# Designing a minibinder against KdsC

A lone phenylalanine, set in a loop, supplies the only aromatic ring in this site on the bacterial enzyme 3-deoxy-D-manno-octulosonate 8-phosphate phosphatase (KdsC). The site also takes in several helices and a loop near the N-terminus.

Target sequence: MAKHSTDLPSNSGLSNASKVQLLLLDCDGVLTDGGVTWTENGIEQKTFHIRDGLGIKLWQRAGFQVGIVTGRSSQVVKWRATELSIDFVKQGIGDKVAAVSELITSCNLDWESVAYIGDDLPDLPVIRRVGFGVAVADACLEVQEASDFTTQLPGGKGAVRETVEVLLRSRGWWKNLIEQYQGNGIA

Starting binder, 90 residues: STPAENAETDRQLNELLAEMRRRGLPGTQIKQVEKIRQFFVDAARALAELRAGLVGLGPAERREAMNRAEEAIDLARWLLEWFQAWVAAQ

In silico complex, binder last:
Amino acid sequence: MAKHSTDLPSNSGLSNASKVQLLLLDCDGVLTDGGVTWTENGIEQKTFHIRDGLGIKLWQRAGFQVGIVTGRSSQVVKWRATELSIDFVKQGIGDKVAAVSELITSCNLDWESVAYIGDDLPDLPVIRRVGFGVAVADACLEVQEASDFTTQLPGGKGAVRETVEVLLRSRGWWKNLIEQYQGNGIA
Amino acid sequence: STPAENAETDRQLNELLAEMRRRGLPGTQIKQVEKIRQFFVDAARALAELRAGLVGLGPAERREAMNRAEEAIDLARWLLEWFQAWVAAQ
């Protein structure tokens, strides 16, 4: 039974999408395609997708927050997060559930208000706890099975943007948020 | 959305699932469309019940619930169109 009298009765995880206020992202395999690229000089490179960037900005423009939770540590992630004004960046995380629990407490949110996009086994405990668990298209089977929604686009190829579209459409906000791109003047 | 539009959407979801099963497409994709259909069915039923006055809500709460049902229906239709295109590309 829904907690609020206007909530839809549903046994589908998609009904939880409209409750999300915080979008949390794994980096490797979600923001990227999961490739680990080293230059000849030992410098790590990451490739992010441009459409995910606009997706994140649209989510923030709607008044909601985004964070990165990753087990690795990378200056490239810091630069991307700065570029997109990412609200929370948690790198070097061994226990993702503990990190997310601390974060949502500090934001005065509950697990129901959180979406998490993951691709692999370290994401599984978080995906099982959040209100809206999301697997990228190329996520491992266990993550796909545990998730409320699996994207059609793979990690690093627009899966984050796709998830934002689902979240904003679930609230009926997508059309209005993109209106500035339809010739009505962009501020 | 109208009852006729929702009946057509449900017919299209069932047709899509039948096609995916007939072609032997991956079970994970079929399960995803099954979830979308259930989400749609629940939202369409909720909308019909709200319109018929079968839910004990005040006017403002009823209007909000109807808007949420319409938003769910719109999302399900968008996902249906995406999956129809995906199946056509297989």

All structures and binding outcomes here come from computation, not measurement. Each design mutates the parent sequence, the best binder so far, and is compared with it.

## Aspartate 42 to proline, glutamate 71 to phenylalanine

Weaker or stronger: the binder with aspartate 42 to proline and glutamate 71 to phenylalanine?

Neither, by prediction. Pro42, in helix 2, gives up a faint contact with target Asn11, while Phe71, in helix 3, meets target Arg171 and Gly172 as the glutamate does. Their separate effects are unknown.

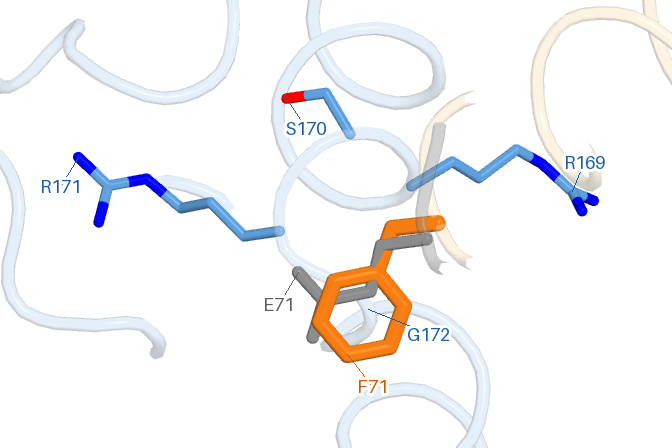
Glutamate 71 to phenylalanine, with the old side chain gray, the new one orange and target residues Arg169 through Gly172 blue. Each close-up shows one of several predicted models, with close polar atoms joined by dashes; the text goes by what most predictions agree on, which may be fewer bonds.

## Phenylalanine 39 to isoleucine

Does the phenylalanine 39 to isoleucine design outperform the parent sequence at binding?

No, it is predicted to underperform badly. In helix 2, Phe39 lies against target Ser12, Leu14 and Ser15, whereas Ile39 reaches Gly13 and Leu14. The shorter, branched side chain probably cannot cover this patch as a flat ring does.

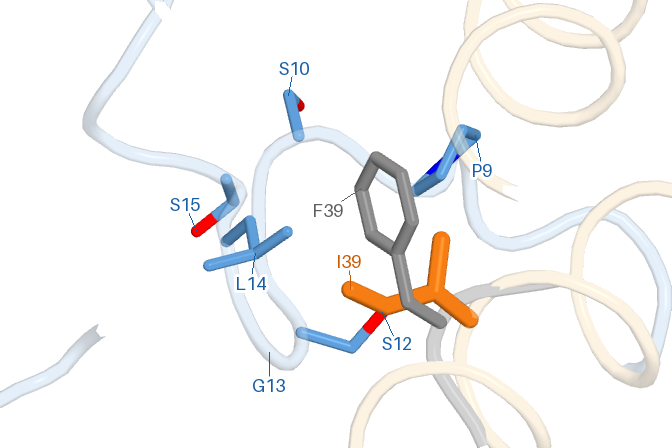
Phenylalanine 39 to isoleucine, beside target Ser12 through Ser15.

## Leucine 75 to valine

Would leucine 75 to valine hurt how this binder sticks to the target?

Yes, it is predicted to hurt a great deal. This helix 3 position trades target Val166 and Ser170 for Arg169. Both side chains are hydrophobic, so valine's shorter reach is a likely cause.

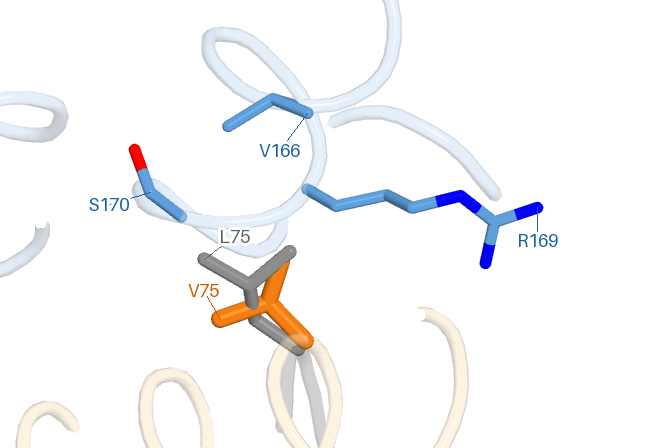
Leucine 75 to valine, with target Val166, Arg169 and Ser170.

## Leucine 57 to lysine

Does leucine 57 to lysine represent an improvement in binding?

No; modelled binding is neither better nor worse. Leu57, in a binder loop, only grazes target Ser5, and Lys57 makes no lasting contact, so there seems little to lose.

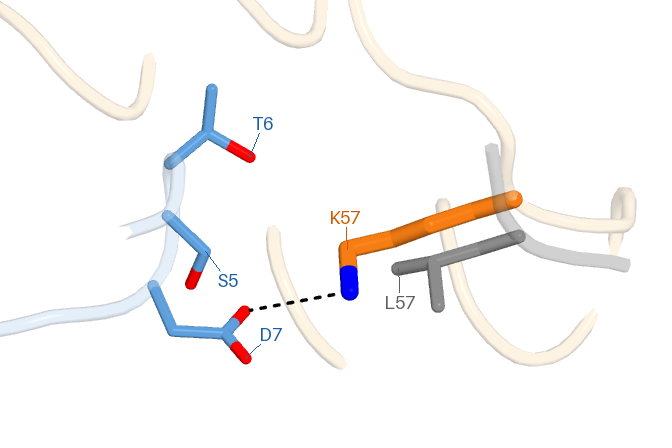
Leucine 57 to lysine, near target Ser5, Thr6 and Asp7.

## Arginine 68 to serine

Does arginine 68 to serine reduce the binder's affinity?

No, predicted affinity seems steady. Serine drops this helix 3 position's light contacts with target Thr6 and Leu8, which appear dispensable here.

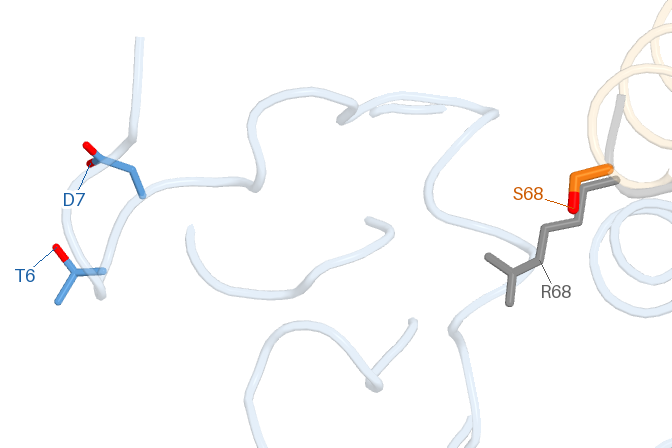
Arginine 68 to serine, near target Thr6 and Asp7.

## Arginine 68 to lysine, leucine 79 to glutamine

Is the design with arginine 68 to lysine and leucine 79 to glutamine a stronger binder than the parent sequence?

No, it is computed to be far weaker. In helix 3, Lys68 has no stable partner, and Gln79 keeps target Phe149 but loses Leu14. Since position 68 tolerates serine, suspicion falls on the polar amide in a hydrophobic spot, though neither mutation is tested alone.

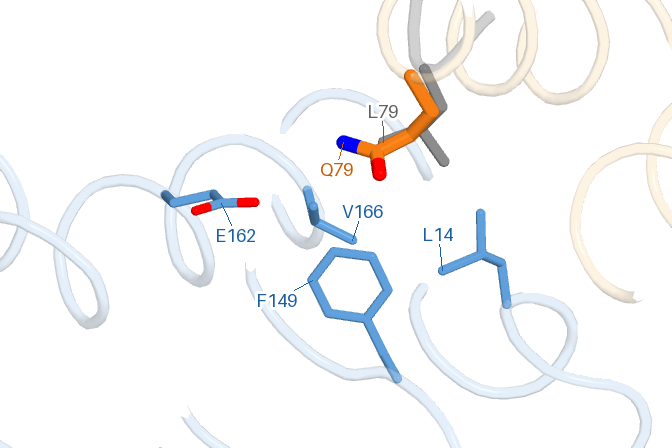
Leucine 79 to glutamine, with target Leu14 and Phe149.

## Alanine 46 to tyrosine

Weaker or stronger: the binder with alanine 46 to tyrosine?

Stronger, by prediction. From helix 2, alanine scarcely reaches target Leu8 and Pro9, while tyrosine rests against both, plausibly because a broad ring suits their nonpolar surfaces. Binder Lys35 and Gln38 also gain contact with target Ser12, and binder Phe39 with target Leu8. Tyr46 joins the parent sequence.

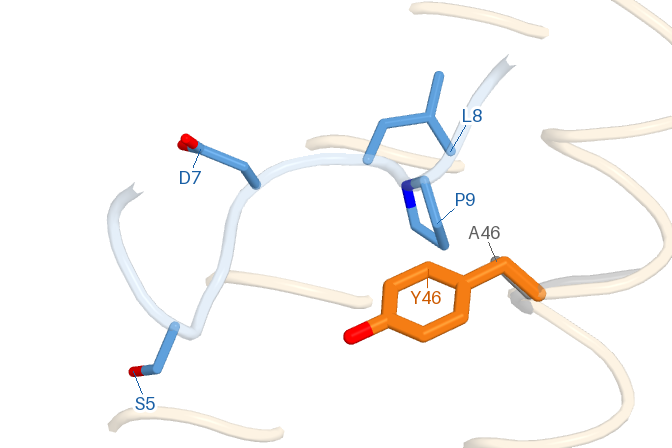
Alanine 46 to tyrosine, beside target Leu8 and Pro9.

## Glutamate 64 to isoleucine

Does the glutamate 64 to isoleucine design outperform the parent sequence?

No, they are expected to bind alike. Either side chain touches target Thr6 from helix 3, suggesting that the charge matters little.

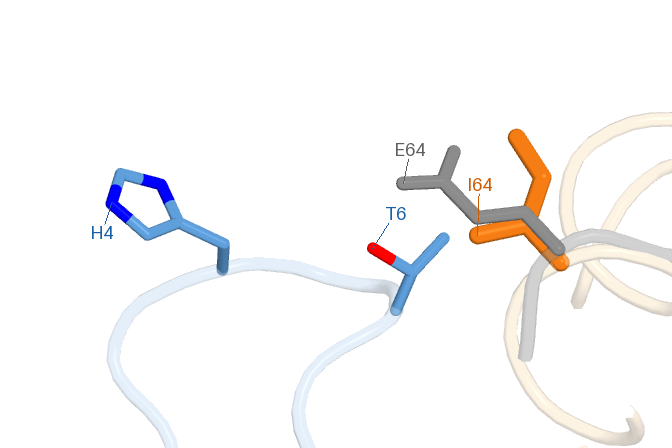
Glutamate 64 to isoleucine, near target His4 and Thr6.

## Glutamate 61 to lysine

Would glutamate 61 to lysine hurt how this binder sticks?

No, the prediction is no real effect. The charge reverses, yet this helix 3 position still leans on the target's uncharged Thr6.

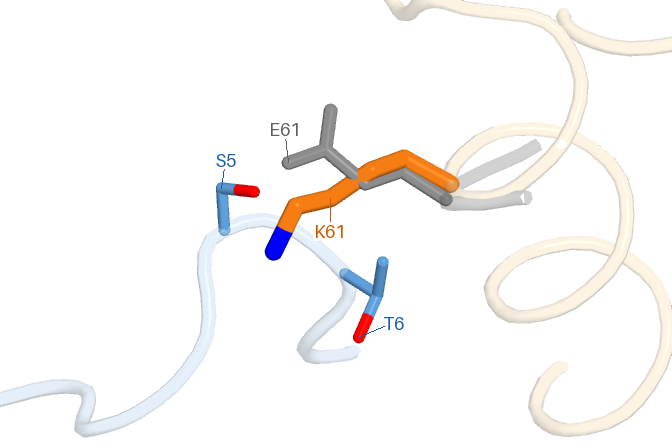
Glutamate 61 to lysine, near target Ser5 and Thr6.

## Threonine 28 to glutamine

Does threonine 28 to glutamine represent an improvement?

No; predicted binding is about the same. In helix 2, threonine skims target Leu141 and Gln144, while the longer glutamine contacts the first and hydrogen-bonds to the second. Binder Arg68 loses a hydrogen bond to target Thr6, possibly offsetting the gain.

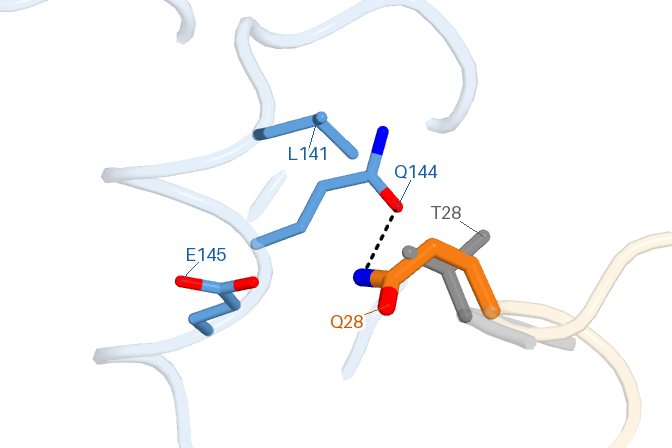
Threonine 28 to glutamine, with target Leu141 and Gln144.

## Phenylalanine 39 to glutamate

Does phenylalanine 39 to glutamate reduce affinity?

Yes, computed affinity drops sharply. Glu39 hydrogen-bonds to target Ser12 and the Ser15 backbone but loses Leu8. Binder Lys35, Gln38 and Asp42 also lose contacts with that loop. The new bonds probably cannot repay the cost of placing a charge against target Leu14.

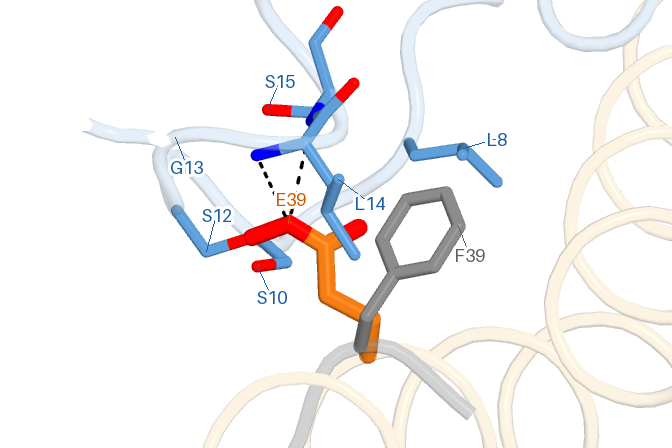
Phenylalanine 39 to glutamate, with target Leu8, Ser12, Leu14 and Ser15.

## Phenylalanine 39 to isoleucine, alongside Tyr46

Is the phenylalanine 39 to isoleucine design stronger than a parent sequence that now carries Tyr46?

No, it is predicted to be weaker. Ile39 keeps target Leu8, Leu14 and Ser15 but loses Ser12, and binder Leu75 replaces Leu79 against target Leu14. Hydrophobicity without the ring again seems insufficient.

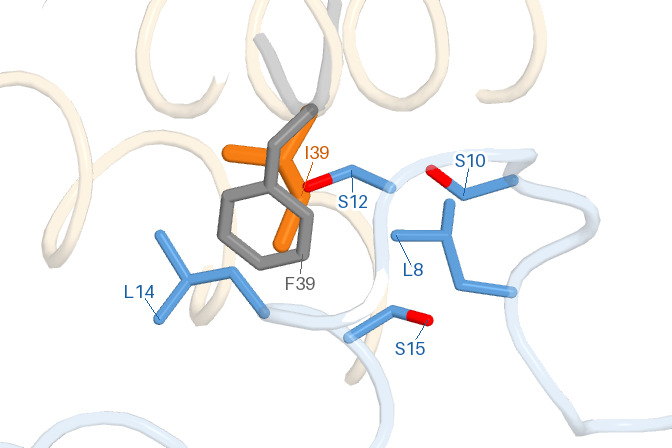
Phenylalanine 39 to isoleucine, with target Leu8, Ser12, Leu14 and Ser15.

## Aspartate 42 to asparagine, alanine 43 to lysine

Weaker or stronger: the binder with aspartate 42 to asparagine and alanine 43 to lysine?

Far weaker, by prediction. In helix 2 of the parent sequence, Asp42 hydrogen-bonds to target Ser10 and the Asn11 backbone, and Ala43 sits against target Leu8. The new design cannot be placed reliably on the target, so its contacts are unknown. Lysine may crowd the loop, or asparagine may bond less well.

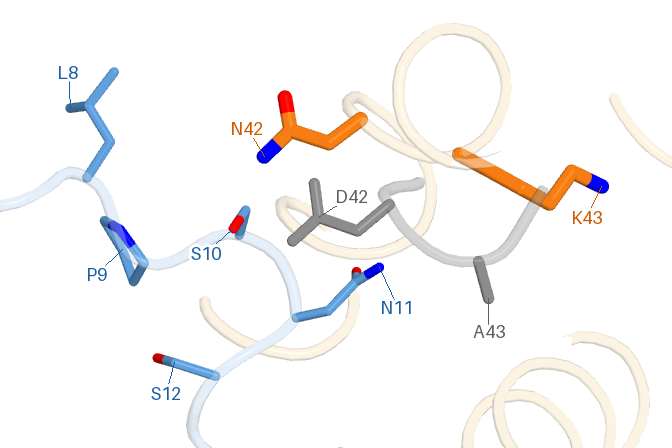
Aspartate 42 to asparagine and alanine 43 to lysine, with target Leu8 through Ser12.

## Glutamate 61 to leucine

Does the glutamate 61 to leucine design outperform the parent sequence?

No, they perform alike in the model. Leu61 keeps the contact with target Thr6. Binder Arg68 loses its hydrogen bond to that residue and its salt bridge to target Asp7, at no apparent cost.

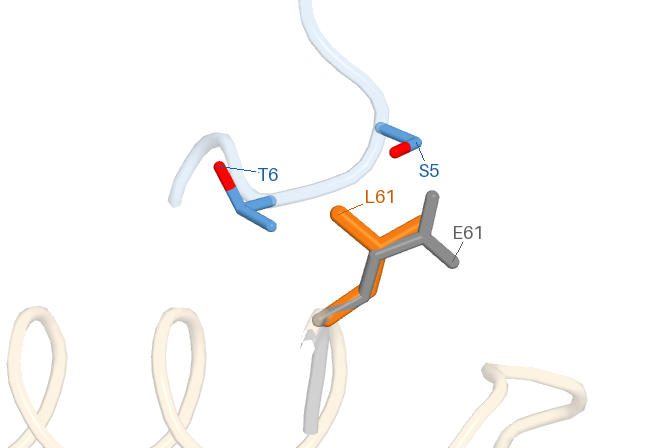
Glutamate 61 to leucine, near target Ser5 and Thr6.

## Glutamate 71 to isoleucine

Would glutamate 71 to isoleucine hurt how this binder sticks?

No, it is actually predicted to help. Ile71 retains target Arg171 and Gly172 and adds Ser170, while binder Thr28 and Gln32 pick up target Gln144 and Phe149 respectively. Shape may matter beyond hydrophobicity, since phenylalanine here brings no gain, albeit paired with Pro42. Ile71 joins the parent sequence.

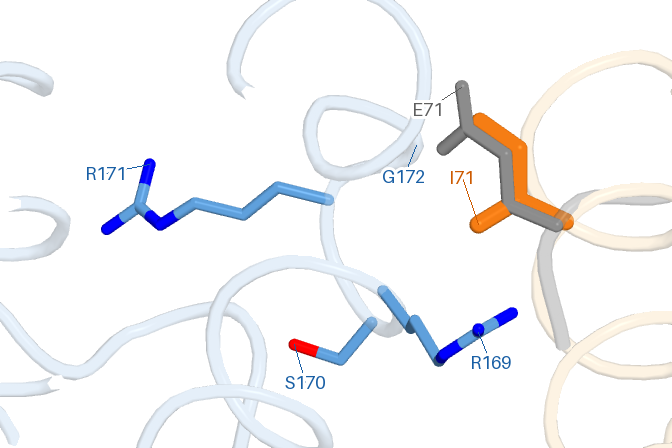
Glutamate 71 to isoleucine, beside target Ser170, Arg171 and Gly172.

## Tryptophan 86 to phenylalanine

Does tryptophan 86 to phenylalanine represent an improvement?

No; expected binding is neither better nor worse. Late in helix 3, tryptophan rests on target Gln152, which the smaller ring only brushes. That contact seems to contribute little.

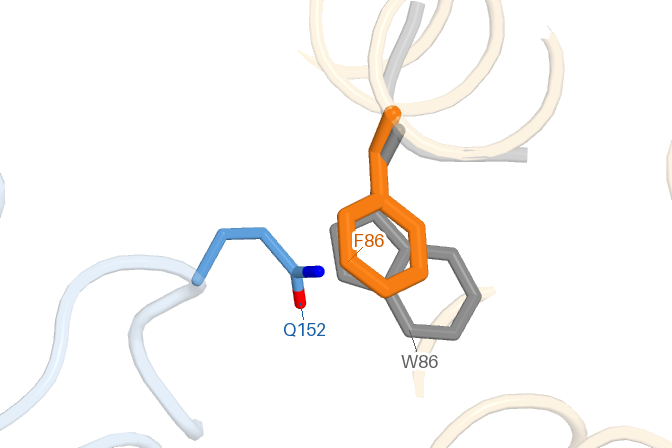
Tryptophan 86 to phenylalanine, near target Gln152.

## Glutamate 61 to asparagine

Does glutamate 61 to asparagine reduce affinity?

No, modelled affinity holds steady. Asn61 still meets target Thr6, and a new hydrogen bond from binder Gln29 to target Gln152 brings no evident benefit.

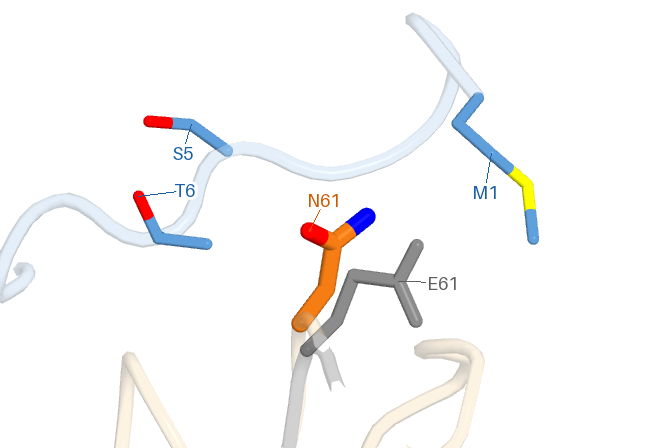
Glutamate 61 to asparagine, with target Met1, Ser5 and Thr6.

## Tryptophan 82 to lysine, phenylalanine 83 to histidine

Is the design with tryptophan 82 to lysine and phenylalanine 83 to histidine a stronger binder than the parent sequence?

Yes, it is predicted to be stronger. In helix 3, Trp82 covers target Gln152, Leu153 and Glu162, whereas Lys82 concentrates on Gln152 and hydrogen-bonds to it. His83 touches that glutamine more lightly than Phe83 does. Polar partners may suit its amide better, but neither mutation can be credited alone. Both are kept.

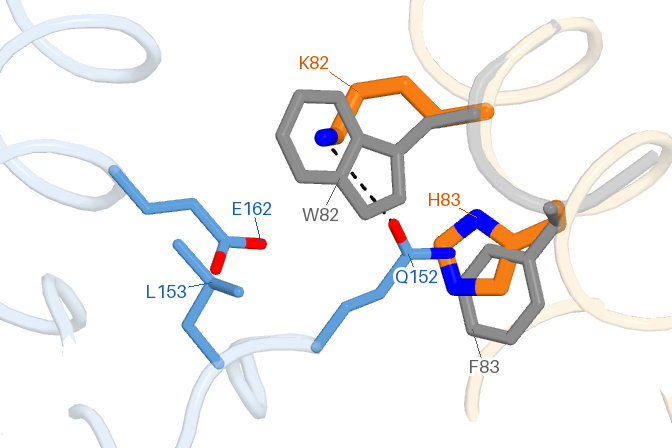
Tryptophan 82 to lysine and phenylalanine 83 to histidine, with target Gln152, Leu153 and Glu162.

## What does this target want from a binder?

The best design carries Tyr46, Ile71, Lys82 and His83, and is predicted to bind far better than the starting binder.

Its sequence: STPAENAETDRQLNELLAEMRRRGLPGTQIKQVEKIRQFFVDAARYLAELRAGLVGLGPAERREAMNRAEIAIDLARWLLEKHQAWVAAQ

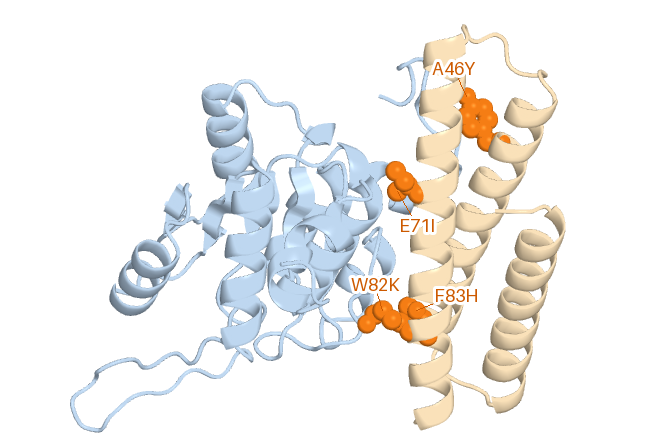
The final complex, with the target pale blue, the binder pale orange and side chains that differ from the start as orange spheres.

The predictions favor aromatic rings at binder positions 39 and 46, against the target's stretch from Leu8 to Ser15. Along helix 3, they favor isoleucine at 71 and leucine at 75 near target Ser170, probably leucine at 79 against target Leu14 and Phe149, and the Lys82 and His83 pair near target Gln152.

They disfavor isoleucine or glutamate at binder position 39, shortening Leu75 to valine, replacing Asp42 and Ala43 together with asparagine and lysine, and probably a polar residue at 79. Binder positions 28, 57, 61, 64, 68 and 86 accept the single mutations tried with little predicted effect, so an added contact does not by itself promise a better design.